# Nanobody mutants against a Pseudomonas N-demethylase subunit

Target, the heme-dependent oxidative N-demethylase delta subunit from Pseudomonas: MSSAATNHPFSVPRYPSGQTCPAASEHLLVTQGAGQEERDALAAQLGKVRITHLALPDFPSVADLQLVLSTTLKDARVGLRLDLRGDEAFVWPLHALARAAGLLADEIFMSSSPEGTRLVFCVHCATCQPATSAGHLTCTQCGVMLEVRRHFSQRLGAYLGVCADADQPYQGVQP

Starting nanobody, numbered sequentially along the chain: DVQLVESGGGLVQPGGSLRLSCAASESIRNIPLLAWYRQGPGEQRELVAVITRSGRTVYADSVKGRFTISRDNAKNMVYLLMSNLRPEDTAVYYCNRDVSSPWGQGTQVTVSS

Co-folded model of the target and the binder:
């Protein structure tokens, strides 16, 4: 096991339920789905705090949503809190945009789970790609078969994808 | 809650221009994001243009270069200037601060020869 990436539970992201967003002057909610229940629950929790809601279905693409978010955050004032709801492939790029815009980690709240789409970082060629919960996938950039480890890089927002046949070189391809 | 009322729609020929107005019931100066949306026949509502508190703008690719969003904080107005209109721009247009806020009646824009 000395050469294998560590499959350690503490290296994966945690999304504690029941975590409350501290009082803020403005609240920006971003949801992968329509998000009406999330919006209503947040409004009930926050009272008269101004909430702005961006929902992916109202955008032509996730790239358009990301551009609107980053543009909005350039106007961010002290006391803005950001709440991100969706699968890991949705929320982690938005978290990175918010950090680049100057939001601190404790100003960004994420509600996610590992069951949806997630990002996988190919250790061979250093690209990220979306993936389902499957344990294996082929890197779209370099063609290497990857095994997805339970090792998450919060800086990359992605799980590590290591060469799947590191211990069994090239199954199905004989020299 | 701020109420937003759309006006200025109408029938226009292709290549024409129209200015939509959105009147707010209270100050818009501190609203982080105001936007125009549209819903064509049988389609889902889609974002058209966004303007932030400081006047930064974002446009859908389909309208970029033809539409201009602006805001007048003194008059509590948001505008959408539409130029070089095409039949595919036919829709009910809505102004809102986000998708969870109540929608107004919208204003109908019809582009036809």
């Amino acid at each position: 096991m000395s050469s294998a990436a560590t499959n350690h539970p503490f290296s994966v992201p945690r999304y504690p339920s029941g975590q409350t967003c501290p009082a803020a002057s403005e609240h920006l909610l971003v949801t992968q789905g329509a998000g009406q229940e999330e919006r209503d629950a947040l409004a009930a929790q926050l009272g008269k705090v101004r909430i702005t809601h961006l929902a992916l279905p109202d955008f032509p693409s996730v790239a358009d949503l990301q551009l609107v978010l980053s543009t909005t955050l350039k106007d961010a004032r002290v006391g803005l809190r950001l709440d991100l709801r969706g699968d890991e492939a949705f929320v982690w790029p938005l978290h990175a945009l918010a950090r680049a815009a100057g939001l601190l980690a404790d100003e960004i709240f994420m509600s996610s789970s590992p069951e949806g789409t997630r990002l996988v970082f190919c250790v061979h060629c250093a690209t990220c790609q979306p993936a389902t919960s499957a344990g294996h996938l082929t890197c779209t950039q370099c063609g290497v078969m990857l095994e997805v480890r339970r090792h998450f890089s919060q800086r990359l927002g992605a799980y590590l994808g290591v060469c799947a046949d590191a211990d069994q070189p090239y199954q199905g391809v004989q020299p | 809650d701020v109420q937003l009322v759309e006006s200025g729609g109408g029938l226009v020929q292709p290549g024409g221009s129209l200015r939509l107005s959105c009147a707010a019931s209270e100050s818009i100066r501190n609203i982080p994001l105001l936007a125009w949306y549209r819903q064509g026949p049988g389609e889902q509502r889609e974002l058209v243009a966004v303007i932030t508190r400081s006047g930064r703008t974002v446009y859908a690719d389909s309208v970029k270069g033809r539409f201009t969003i602006s805001r007048d904080n003194a008059k509590n107005m948001v505008y959408l200037l539409m130029s070089n209109l095409r039949p595919e721009d036919t829709a009910v247009y809505y102004c809102n601060r986000d998708v969870s806020s109540p929608w107004g009646q919208g204003t109908q824009v019809t582009v036809s020869s």

Every structure and binding outcome below came from computation, and none from experiment.

1. T52→S. In CDR2, the binder's T52 rested against target T71 and hydrogen-bonded to target D75, both in a helix. The mutant ranked lower than the starting design, which remained the incumbent. Serine kept the hydrogen bond, and binder L33 reached target T72, but neither S52 nor binder V58 lay against T71. The threonine methyl probably helped seat CDR2 on the helix.

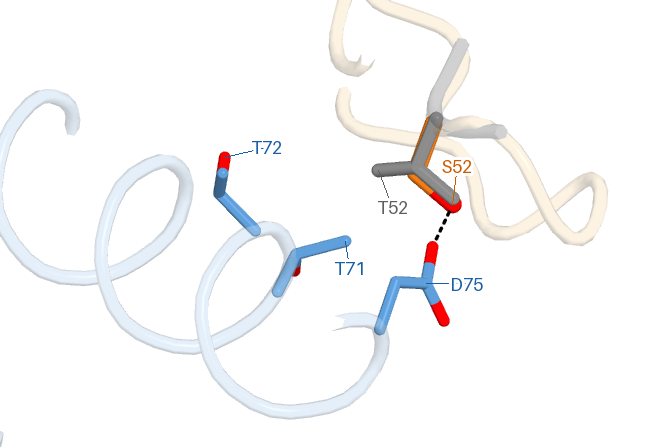
T52→S near target T71, T72 and D75, with the old side chain gray, the new one orange and target residues blue. Dashes in these pictures mark polar contacts in a single prediction; the description keeps to bonds found in a majority of the models.

2. P32→H. This CDR1 proline lay against target loop residue R50. Histidine was predicted to be severely damaging and was discarded. The mutant had no reliable modelled placement, so its contacts could not explain the result. The loop may have needed proline's rigidity or compactness.

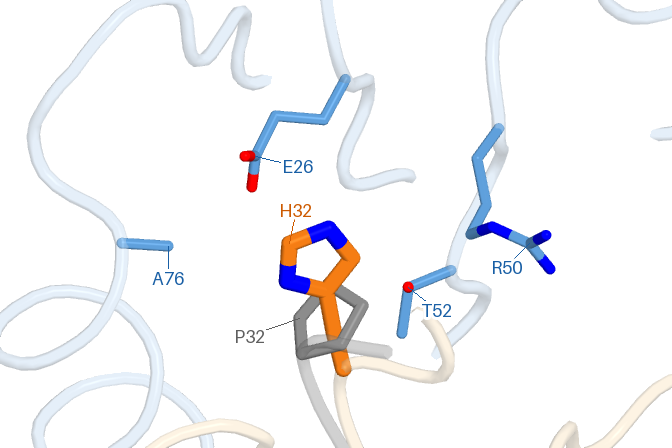
P32→H with target E26, R50, T52 and A76.

3. I31→F. The isoleucine, also in CDR1, only grazed target R50. The mutant came out ahead in the prediction and became the incumbent. F31 settled against R50, and binder L33 gained contact with target T72. An aromatic face can pair favorably with arginine's flat, charged end, though an adjustment of the loop may also have contributed.

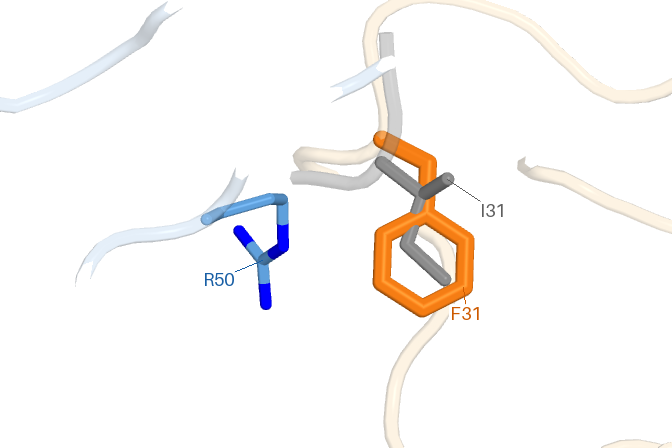
I31→F beside target R50.

4. R56→K. In CDR2, R56 touched target T71 and the like-charged K74 and formed a salt bridge with target D75. Predicted affinity was far lower, and arginine stayed. Lysine retained only the T71 contact, while binder R53 lost its backbone hydrogen bond to D75. The cost probably came from losing these D75 interactions in this design, since the charge was unchanged.

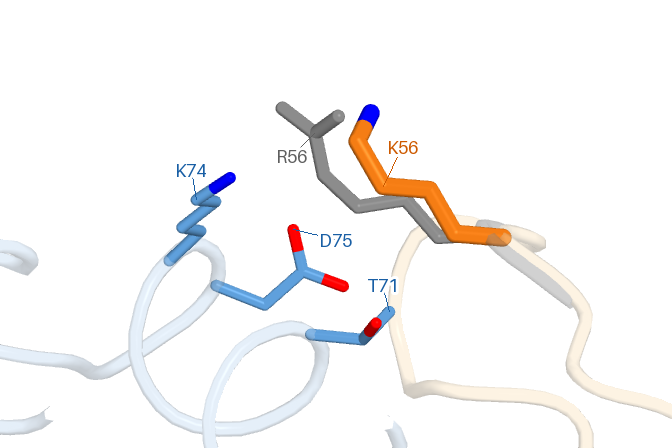
R56→K with target T71, K74 and D75.

5. L33→K. The CDR1 leucine sat between target T52, on a strand, and target T72, on a helix. Lysine ranked far lower and was dropped. No dependable bound structure emerged to show why, but putting a charge into a partly buried site was a plausible cause.

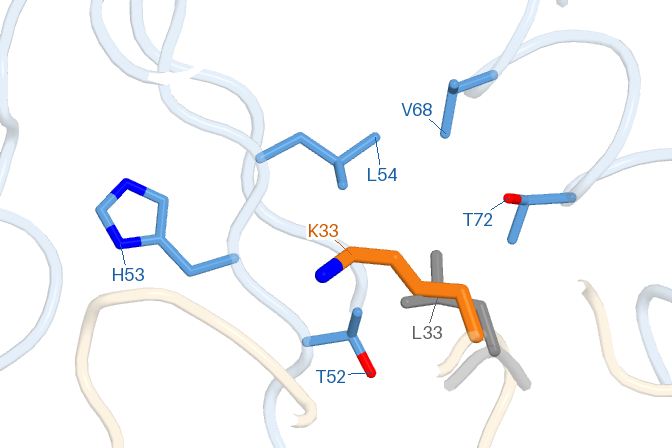
L33→K among target T52, H53, L54, V68 and T72.

6. D98→S. In CDR3, D98 lay along target strand residues T52 and H53 and hydrogen-bonded to the H53 backbone. The mutant fell far behind in the prediction, leaving the incumbent in place. Its position on the target was too uncertain for contacts to be read. Serine may have lacked the reach or charge to anchor CDR3.

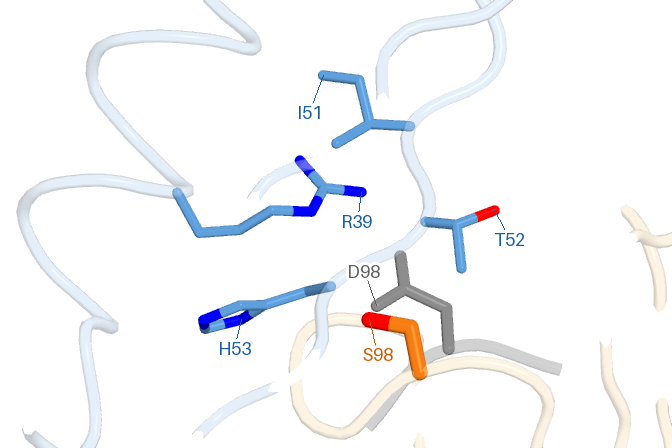
D98→S with target R39, I51, T52 and H53.

7. F31→G. The CDR1 phenylalanine leaned on target R50. Removing its side chain was predicted to be tolerated, with about the same rank, and F31 was retained. Glycine made no stable contact, but binder P32 gained target T52 and T72, and binder L33 gained target L54. Binder D98 lost its packing on the strand, and binder R53 its backbone bond to target D75. Repacking of CDR1 apparently offset these losses, so the ring was dispensable.

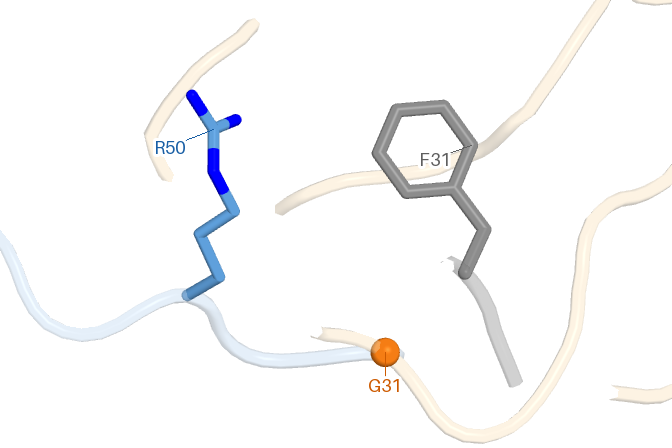
F31→G beside target R50.

8. S100→T. This CDR3 serine touched target R39 and hydrogen-bonded to target H53. Threonine was predicted to be damaging and was not kept. It still touched R39 but lost the H53 bond. Binder D98 also left target T52, and binder R53 lost its backbone bond to target D75. The added methyl may have forced the hydroxyl out of position.

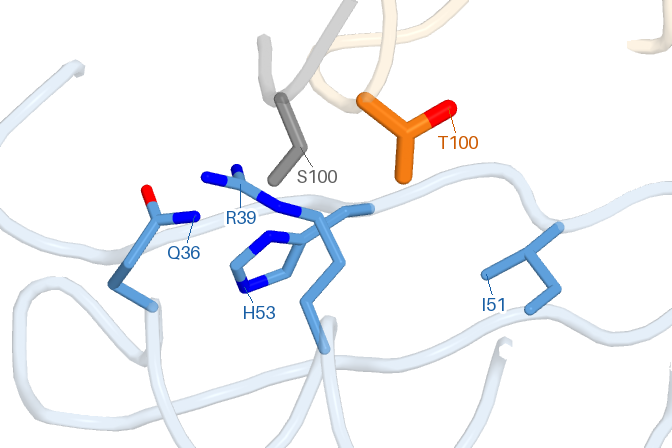
S100→T with target Q36, R39, I51 and H53.

9. V99→N. The CDR3 valine rested on target H53 and D58. Predicted affinity was lower, so the incumbent stood. Asparagine hydrogen-bonded to D58, and binder E26 gained a salt bridge with target R50. However, binder D98 lost its packing on H53, binder S100 its bond to H53, and binder R53 its backbone bond to target D75. Accommodating the amide seemed to cost more than it returned.

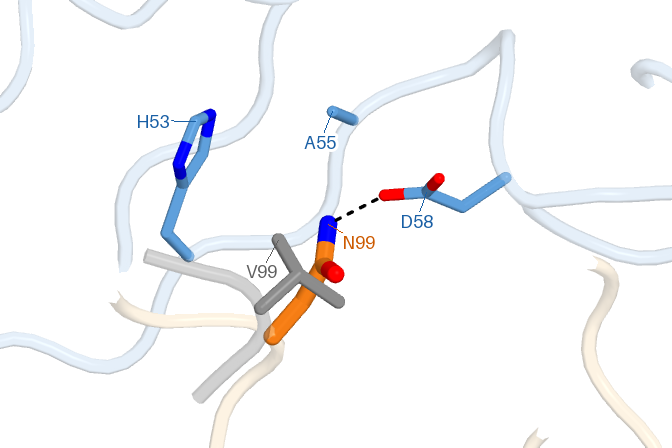
V99→N with target H53, A55 and D58.

10. V99→S. The same valine offered target H53 and D58 only a nonpolar side chain. Serine was predicted to be advantageous and joined F31 in the new incumbent. S99 made a backbone-to-backbone hydrogen bond with target H53, further bonds to the target's H53 and A55 backbones and to D58, and contacts with target L54 and A55. Binder S100 lost its H53 bond. A small hydroxyl probably fitted close to the strand, where valine could not supply these bonds and asparagine was too long.

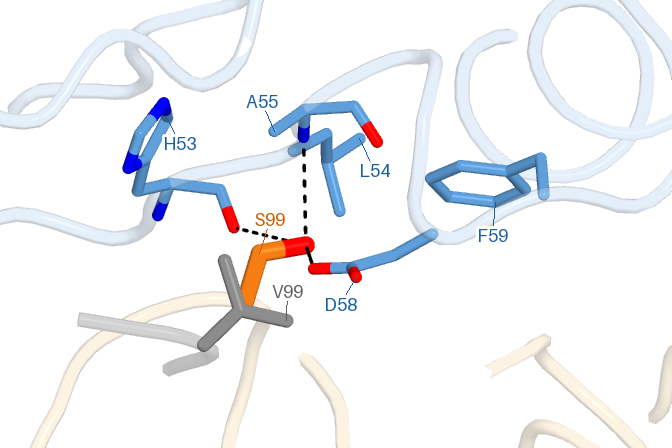
V99→S with target H53, L54, A55, D58 and F59.

11. R56→K. With S99 now present, the CDR2 arginine still touched target T71 and K74 and paired with target D75. The mutant ranked about level with the incumbent, which was kept. Lysine lost the K74 contact but held both T71 and the salt bridge. The contrast with mutant 4 suggested that preserving the D75 interactions mattered more than which basic residue was used.

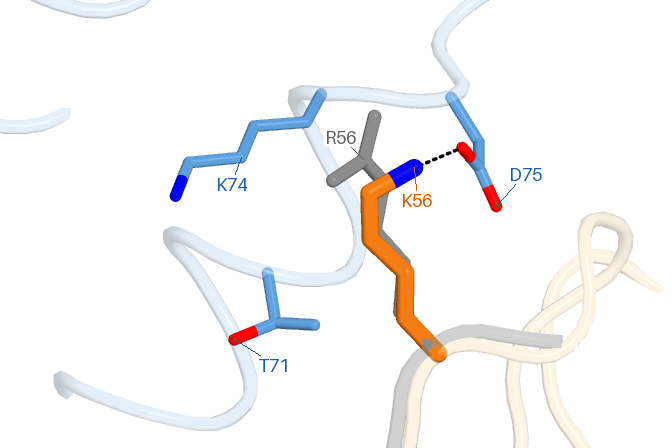
R56→K beside target T71, K74 and D75.

12. R53→K. In CDR2, R53 formed a salt bridge with target E26, made backbone-mediated hydrogen bonds with target D75 and lay against the like-charged target R77. Lysine came out behind in the prediction and was set aside. It kept the salt bridge and the bond from its own backbone, but lost the D75 backbone bond and the R77 contact. Binder N30 also lost its bond to R77. Lysine may have brought a charge near R77 without arginine's compensating contacts.

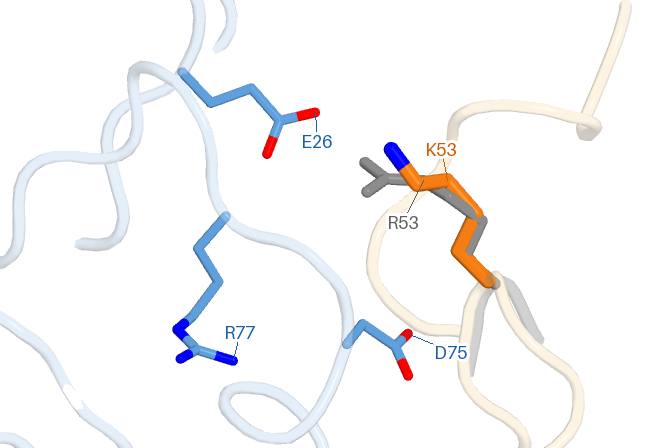
R53→K with target E26, D75 and R77.

13. R53→G. The same arginine spanned target E26, D75 and R77. Predicted affinity was about unchanged, and R53 stayed. Glycine kept only its backbone bond to D75. Binder N30 traded its bond to target R77 for a backbone bond to target R50, while binder S99 and S100 gained contacts with target H53. These gains, and perhaps relief of repulsion from R77, seemed to balance the missing salt bridge.

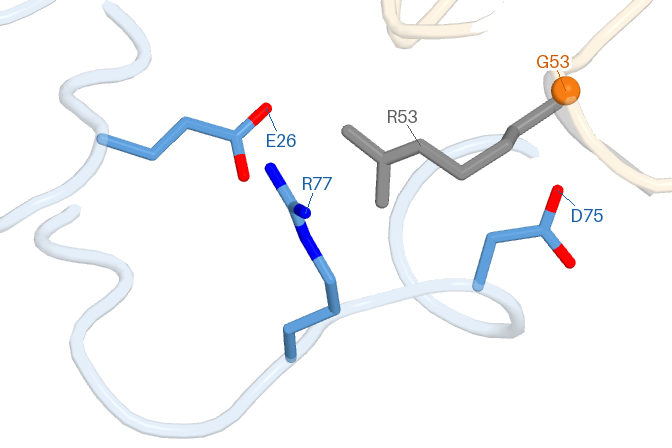
R53→G with target E26, D75 and R77.

14. F31→Y. The CDR1 ring lay against target R50. The mutant ranked higher and became the incumbent. Tyrosine kept that contact and showed no new hydrogen bond of its own. In CDR3, S99 gained packing on target H53, and S100 regained its bond to that residue. The benefit may therefore have been indirect, as the local contacts did not explain it.

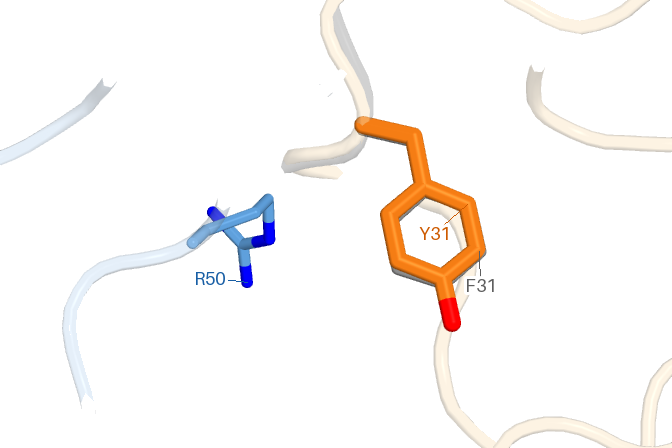
F31→Y beside target R50.

15. S100→T. The CDR3 serine now hydrogen-bonded to target R39 and H53 and rested against H53. Threonine ranked lower, and serine was retained. T100 touched both residues but bonded to neither, and binder R53 lost its bond to the target D75 backbone. As in mutant 8, branching probably misdirected the hydroxyl.

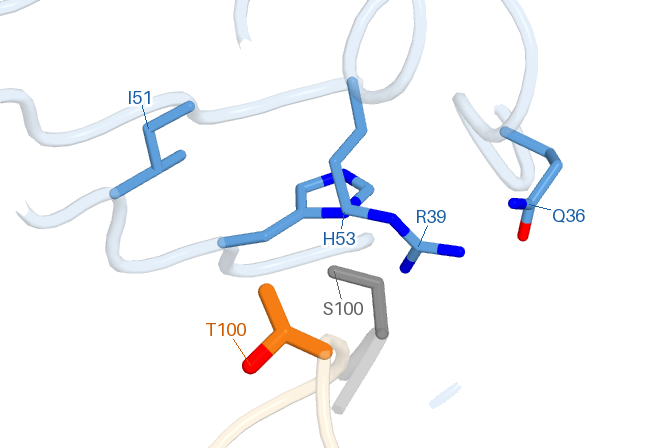
S100→T among target Q36, R39, I51 and H53.

The best design overall carried I31→Y + V99→S and ranked far higher than the start, with a confidently predicted interface.

Final sequence: DVQLVESGGGLVQPGGSLRLSCAASESIRNYPLLAWYRQGPGEQRELVAVITRSGRTVYADSVKGRFTISRDNAKNMVYLLMSNLRPEDTAVYYCNRDSSSPWGQGTQVTVSS

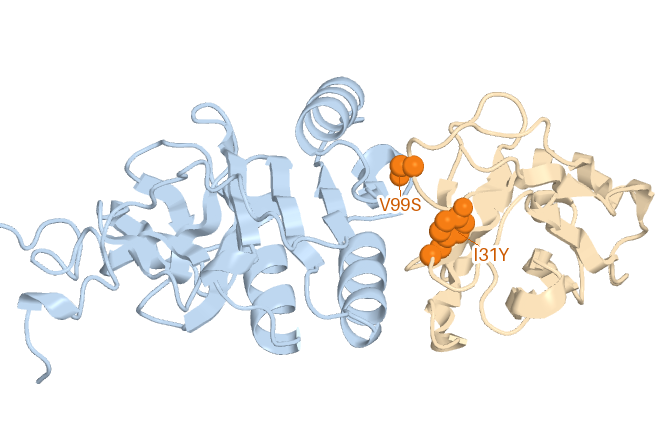
The final complex, with the target pale blue, the binder pale orange and the side chains from I31→Y + V99→S as orange spheres.

Along the target strand around H53, the predictions favored short polar side chains in CDR3: aspartate at binder position 98 and serines at 99 and 100. In CDR1 they favored keeping P32 and the nonpolar L33, with tyrosine at 31 against target R50, although glycine there matched phenylalanine.

At the target helix, the favored design set binder V50, T52 and V58 against the patch formed by target L67, V68 and T71, and surrounded target D75 with polar bonds from binder T52, R53, S54 and R56. Arginine was the more dependable choice at binder 56, while 53 accepted arginine or glycine.

The predictions disfavored histidine at binder 32, lysine at 33 or 53, serine at 52 or 98, asparagine at 99 and threonine at 100. Even adding or removing a single methyl lowered predicted affinity where it disturbed a hydrogen bond or close packing.